# A nanobody interface with a bacterial DUF5615 domain-containing protein

The target is a bacterial DUF5615 domain-containing protein, with the sequence: MKFLIDAQLPMRIASLLENLGCDVIHTKNLPLKNATPDSEINKLSILEQRIVITKDKDFLDSFLIKQEPYKLLLITTGNISNKQIEQLFLQNITQIIELFLTYDFLEMTRDSLIIH

The starting binder is a nanobody (VHH) of 126 residues: EVQLLESGGGLVQPGGSLRLSCAASGFPFEVYAMSWVRQAPGKGPEWVSGIIPLNGKTYYADSVQGRFTISRDNSKNTLYLQMNSLRAEDTAVYYCARVGPLGFIDDWENIIIDSRGQGTLVTVSS

The two are predicted to dock like this:
Amino acid sequence: MKFLIDAQLPMRIASLLENLGCDVIHTKNLPLKNATPDSEINKLSILEQRIVITKDKDFLDSFLIKQEPYKLLLITTGNISNKQIEQLFLQNITQIIELFLTYDFLEMTRDSLIIH
Amino acid sequence: EVQLLESGGGLVQPGGSLRLSCAASGFPFEVYAMSWVRQAPGKGPEWVSGIIPLNGKTYYADSVQGRFTISRDNSKNTLYLQMNSLRAEDTAVYYCARVGPLGFIDDWENIIIDSRGQGTLVTVSS
């Protein structure tokens, strides 16, 4: 299972996924890092079948209209600390991986994991 | 409900081999890290081996490295332990275990086991 993590999210989320045997790219490790255009993220997602993890609702618009990215995990927790996001991700990581075997679009809030 | 059922234990002579199986049900087996743990008579539990999901990377306690092989078949929801060159010290009840949510899987001696089976007895004796 392959992921592409948006630069606004902590690097440790990549490590958590890699510890379960996922293939993970964080946008901070791309040549343009935080300046990587959404179009390049979507292109890489489709080309390599990478699930995009992001807080940016612009990816929701492109997913609904153009079916880009390949699959989407939208983070809608609001402004919480990196530690809080990492803990919330750790609590849900196995369920996220399980659901992406079947579904294409998930949303993680402070309180729940939503299947779209 | 999570169910783990071990089989393949028995009596074997030193230097012999056994293959343990663990039939898993009631959870998405393919996305969980799995482990073998053993308990010798009068001793505490000892971690033996682990396998992470997704890429299938394997890990072994120093005491079994090179003699035991962990594997999984996700199409059959089954975990395996091939045990070769068995020694009297390998005598134990062997448990199949599901590993709980992990932040760092490379610390297998401190993993959180959230479910295990009833175990299968392996006796290594001449």

Residues are numbered sequentially along each chain shown, so nanobody positions do not follow an antibody numbering scheme. Every structure and every effect on binding described here comes from computation, and none from measurement.

## The binding site

The site is mostly helical and draws on two stretches of the target, one running from R12 into a loop at G21 and C22, the other from L90 to L101. In the starting design, CDR1 lies along the second stretch, with P28 against target E98, E30 against target L101, V31 against target I97 and E98, and Y32 against target T94. In CDR2, P53, L54 and N55 together cover target L20, G21 and I97. CDR3 meets the first stretch, where F104 rests on target R12, while I105 and a backbone hydrogen bond from G103 engage target N19.

Each variant is compared with the template, meaning the best design up to that point. All mutations are in the nanobody, and residues belong to it unless identified as the target's.

## Contacts across the three loops

The first variant, Y32D/N55D, replaces the tyrosine lying on target T94 and the asparagine beside target G21 with aspartates. The pair is expected to hurt binding. The variant cannot be placed reliably on the target, so its contacts are unknown. Burying carboxylates against uncharged partners is plausibly costly, as is losing an aromatic ring, but the two mutations cannot be judged separately.

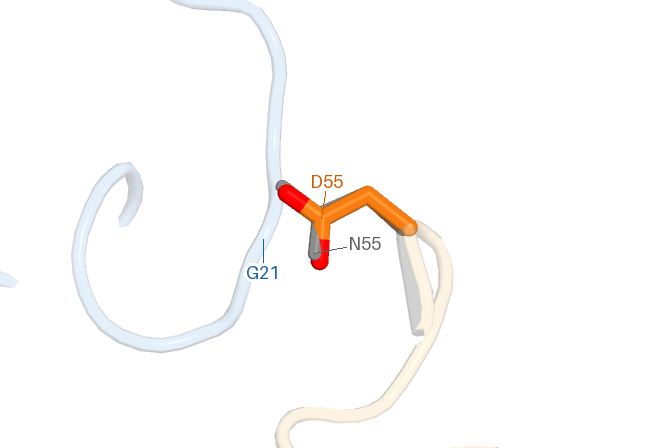
N55D beside target G21, with the old side chain in gray, the new one in orange and target residues in blue. Only one of the repeated predictions is pictured each time, with dashes for its possible hydrogen bonds; only those that persist from model to model count as bonds in the text.

P101L alters a CDR3 proline that only grazes target L90. Leucine here is expected to hurt, and the model finds no dependable binding arrangement. Its longer side chain may fit poorly against the helix, or the loop may shift without the proline ring.

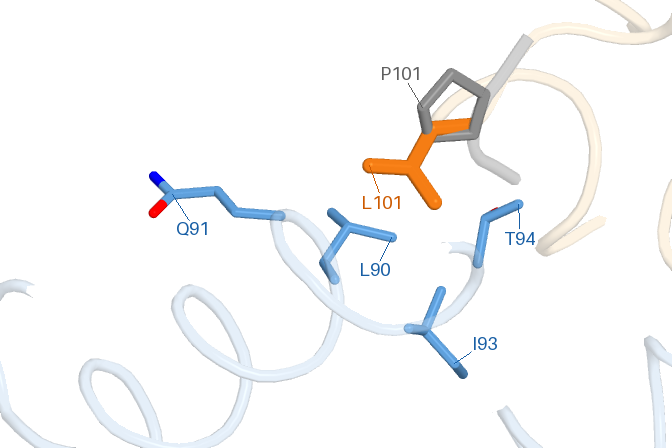
P101L with target L90, Q91, I93 and T94.

In CDR1, P28Y puts a large aromatic residue in place of the proline resting against target E98. This mutation is also expected to hurt. No trustworthy complex emerges, and it can only be inferred that tyrosine is too bulky for the space next to the helix.

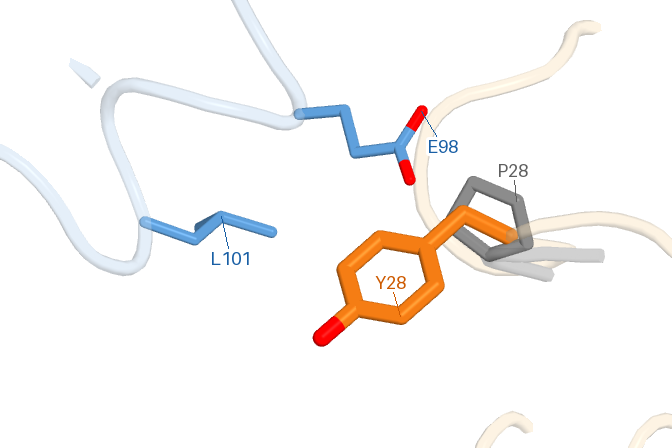
P28Y near target E98 and L101.

P28H/F104Q changes the same proline, along with the phenylalanine that lies on target R12. Together the mutations are expected to hurt, and they leave the position of the nanobody uncertain. Histidine may crowd position 28, and glutamine gives up hydrophobic surface at 104; either or both could be responsible.

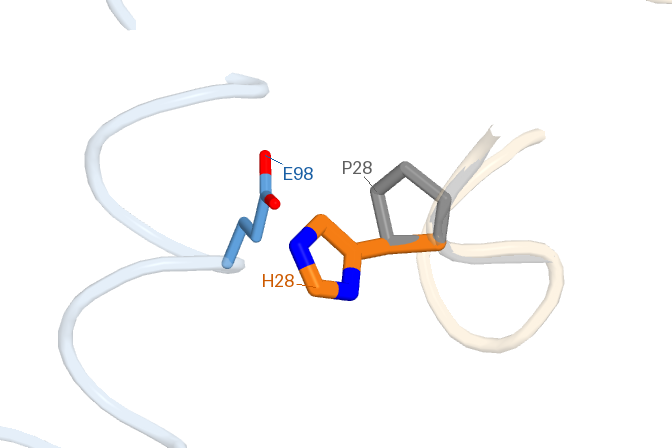
P28H beside target E98, with the variant laid onto the earlier design's pose.

F104I exchanges the ring on target R12 for a branched aliphatic side chain. Predicted binding is essentially unchanged, and the starting design remains the template. I104 leaves the arginine and makes only a glancing contact with target N19. The contact with target R12 therefore seems to contribute little, at least while position 104 stays hydrophobic.

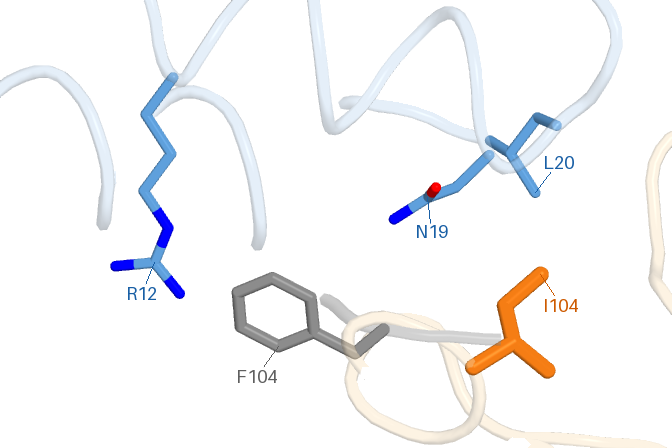
F104I with target R12, N19 and L20.

P28T replaces the proline against target E98 with a small residue bearing a hydroxyl group. It is expected to help greatly, and this variant becomes the template. T28 still lies against target E98 and now forms a hydrogen bond to it. Threonine can donate such a bond where proline cannot, and it is much more compact than tyrosine or histidine, which probably explains the fit. CDR3 gains contacts too: P101 settles onto target L90, and the L102 backbone hydrogen-bonds to target N19. Part of the benefit may thus come from better seating of the whole nanobody.

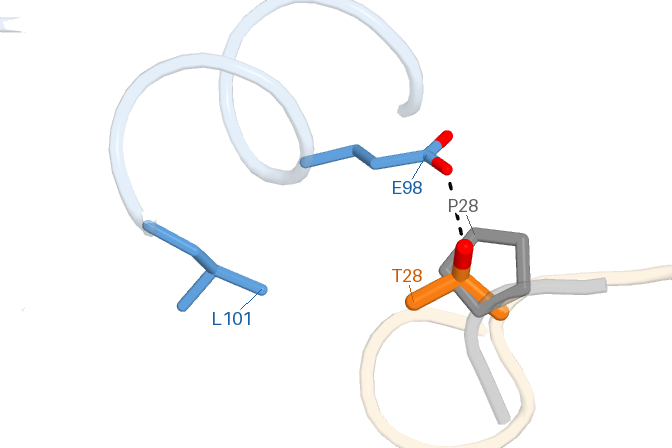
P28T near target E98 and L101.

## CDR3 between the helical stretches

On the template carrying T28, G103V adds a side chain to a glycine whose backbone hydrogen-bonds to target N19. The mutation is expected to help and is carried forward. V103 preserves the hydrogen bond and reaches target L90. The likely gain is a hydrophobic contact between valine and leucine, made without sacrificing the polar one.

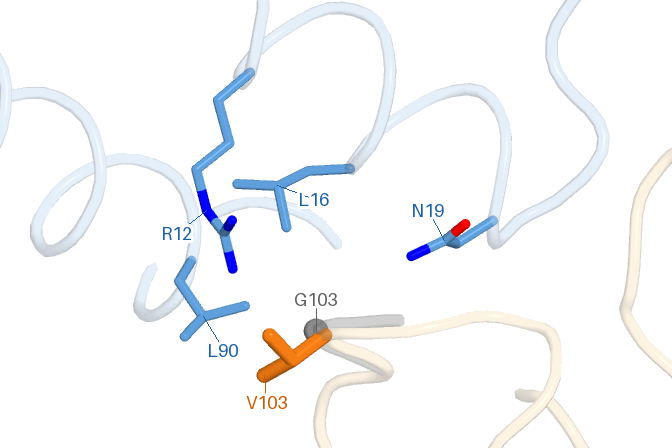
G103V with target R12, L16, N19 and L90.

P101T/L102G changes the two preceding residues, the proline on target L90 and the leucine whose backbone bonds to target N19. This combination is expected to help, and it becomes the template. The contacts of the loop are rearranged: T101 lies against target T94, G102 sits lightly by target L90 and Q91, and F104 now covers target S15, L16 and N19. In exchange, V103 loses its hydrogen bond and its close contact with target L90, and L54 comes away from target L20. A more flexible backbone plausibly lets the phenylalanine ring settle on the helix, outweighing those losses, although this variant alone cannot divide the credit.

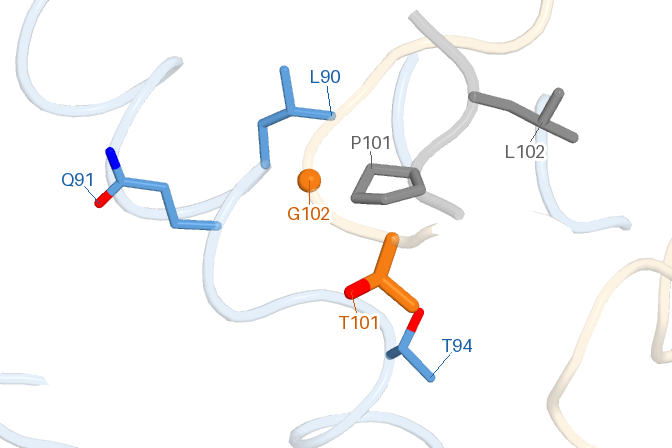
P101T/L102G with target L90, Q91 and T94, the old binder laid onto the new pose.

T101P restores proline in place of the threonine on target T94, while keeping G102. The reversion is expected to hurt severely. P101 only skims target L90 and I93, and F104 loses target S15, although L54 regains target L20 and I105 rests against target N19. Threonine therefore matters in this template, probably both for its own contact and because it allows a backbone shape that proline restricts.

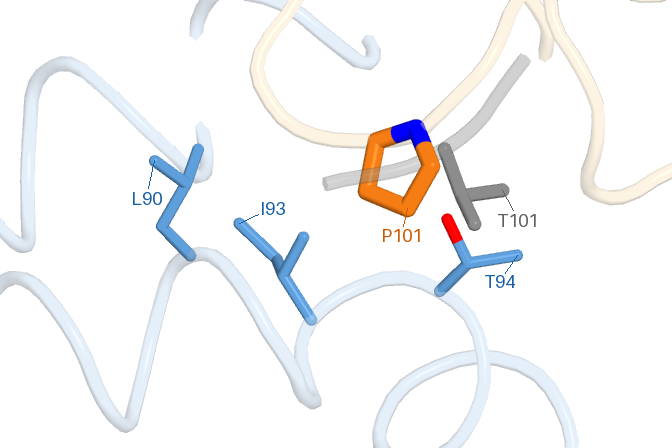
T101P with target L90, I93 and T94.

The complementary variant, G102L, keeps T101 and replaces the glycine that brushes target L90 and Q91. It too is expected to hurt severely. The backbones of L102 and V103 again bond to target N19, L54 returns to target L20, and I105 lies against target N19. However, T101 loses target T94, and F104 loses target S15 and L16. The favored loop arrangement appears to need both T101 and G102, and recovered hydrogen bonds do not seem to compensate for displacing the threonine and the ring.

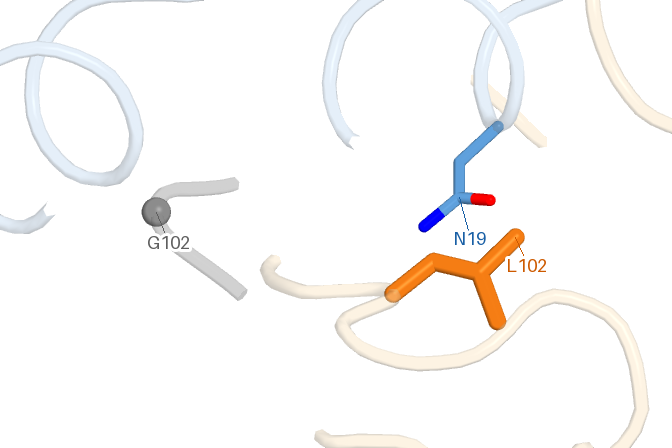
G102L near target N19, with the old binder laid onto the new pose.

## CDR1 and the neighboring loops

The template still carries T28, T101, G102 and V103. F29I/T101P changes a CDR1 phenylalanine with no consistent target contact, together with the threonine on target T94. The pair is expected to hurt greatly, and no reliable complex is obtained. Since T101P is already very damaging alone, the result says little about F29I.

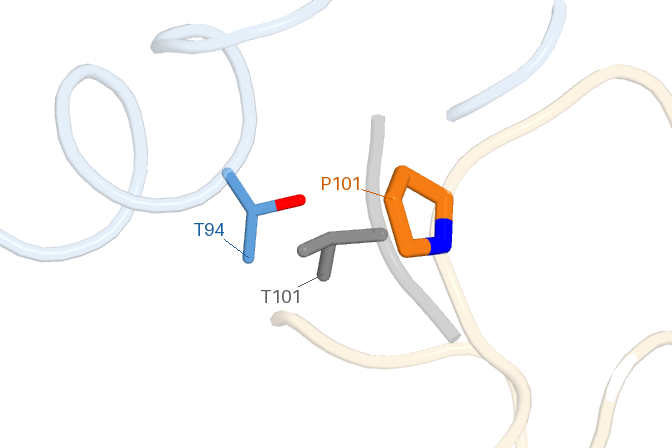
T101P, from the F29I/T101P variant, beside target T94.

A33I enlarges another CDR1 residue that makes no lasting contact with the target. Isoleucine is expected to hurt substantially. I33, I52 and L54 all gain contact with target L20, and L54 also forms a hydrogen bond with it, backbone to backbone. Meanwhile, F104 loses target S15, and I105 loses the backbone hydrogen bond to target N19 that it makes in the template. Closer packing around target L20 may shift the nanobody at the expense of more valuable CDR3 contacts.

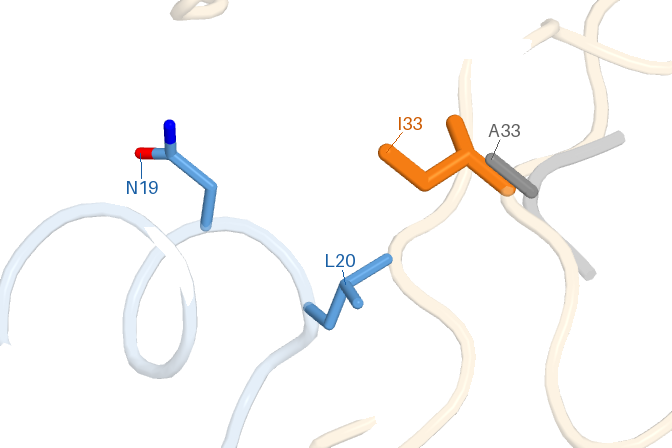
A33I with target N19 and L20.

In CDR2, L54T shortens the leucine that spans target G21 and I97 and makes the position more polar. The change is expected to hurt badly, and the model no longer settles on a credible binding mode. Leucine bridges the two stretches of the site, and threonine probably lacks the reach and hydrophobic surface to do so.

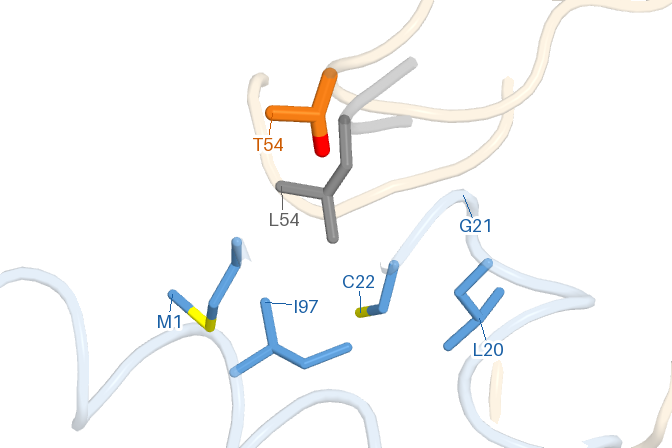
L54T with target M1, L20, G21, C22 and I97, the variant laid onto the earlier design's pose.

T28Y/V103M replaces the threonine hydrogen-bonded to target E98 and the valine now in marginal contact with target L90. These mutations are expected to hurt greatly, and the new contacts cannot be assigned with confidence. Tyrosine at 28 is a reasonable suspect, given the earlier P28Y result, but a contribution from methionine cannot be excluded.

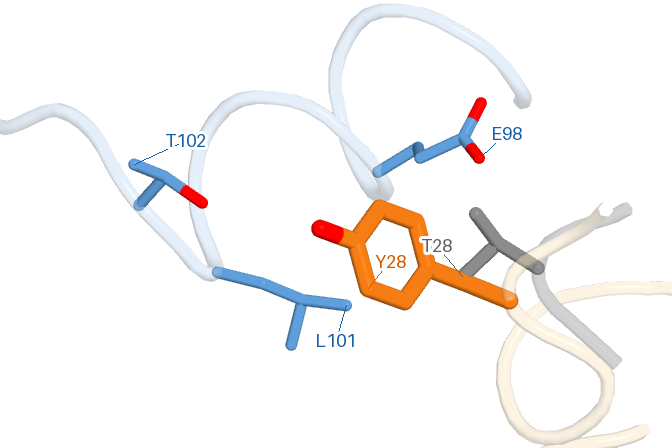
T28Y with target residues E98, L101 and T102.

G102F places an aromatic ring at the CDR3 glycine next to target L90 and Q91. It is expected to hurt severely, with no well-defined complex to inspect. As leucine is also unfavorable here, the position probably needs either the small size of glycine or its unusual backbone freedom.

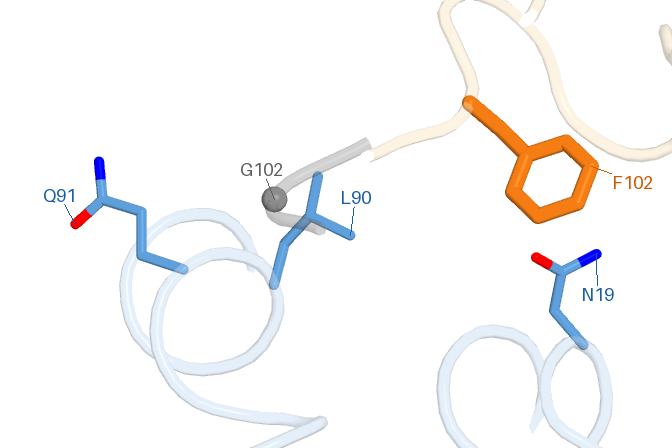
G102F with target N19, L90 and Q91, the variant laid onto the earlier design's pose.

E30D removes one methylene group from the glutamate lying against target L101 and keeps its charge. Conservative as it is, the mutation is expected to hurt greatly. D30 holds no stable contact with the target, and the return of L54 to target L20 does not make up for this. Against a leucine, the useful part of glutamate is probably its aliphatic stem, which in aspartate is too short to reach.

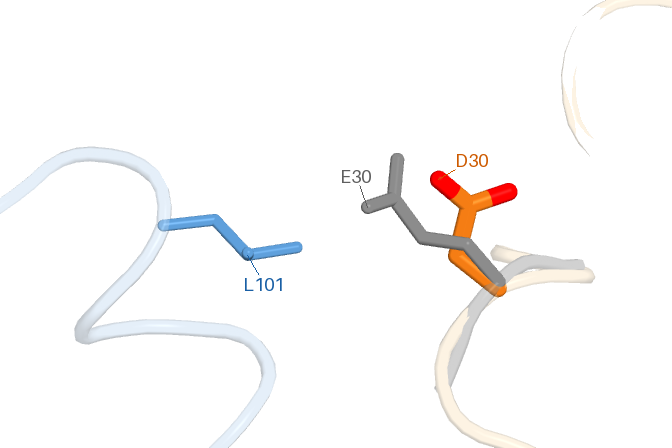
E30D beside target L101.

## The interface as a whole

The best design of the series is P28T/P101T/L102G/G103V. Its interface is modelled with confidence, and it is predicted to bind far better than the starting nanobody.

Its sequence is: EVQLLESGGGLVQPGGSLRLSCAASGFTFEVYAMSWVRQAPGKGPEWVSGIIPLNGKTYYADSVQGRFTISRDNSKNTLYLQMNSLRAEDTAVYYCARVGTGVFIDDWENIIIDSRGQGTLVTVSS

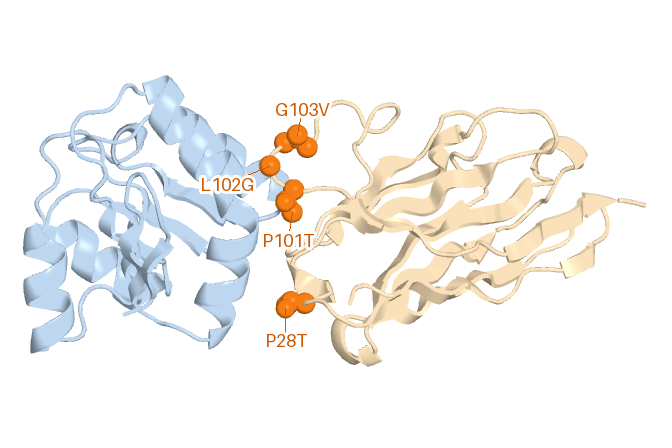
The whole final complex, with the target in pale blue, the binder in pale orange and the side chains that differ from the start as orange spheres.

In CDR1, the predictions favor a compact hydrogen-bond donor at position 28, where threonine engages target E98, and the length of glutamate at 30 to reach target L101. V31 and Y32 complete the contact with this helix, though neither is varied alone. In CDR2, they favor a hydrophobic residue of leucine's reach at 54, spanning target G21 and I97, with P53 and N55 on either side.

In CDR3, the preferred combination is threonine at 101, against target T94, followed by glycine at 102. With both present, the hydrophobic ring of F104 lies across target S15, L16 and N19, and the I105 backbone bonds to target N19. Valine at 103 is favored before the loop rearranges, but its contribution afterwards is not isolated.

The predictions disfavor large rings at 28, a shorter acid at 30, isoleucine at 33, a small polar residue at 54, proline or leucine at 101, bulky side chains at 102, and aspartates introduced together at 32 and 55. They also argue against extra contacts with target L20 or hydrogen bonds to target N19 when these come at the cost of F104's fit against the helix.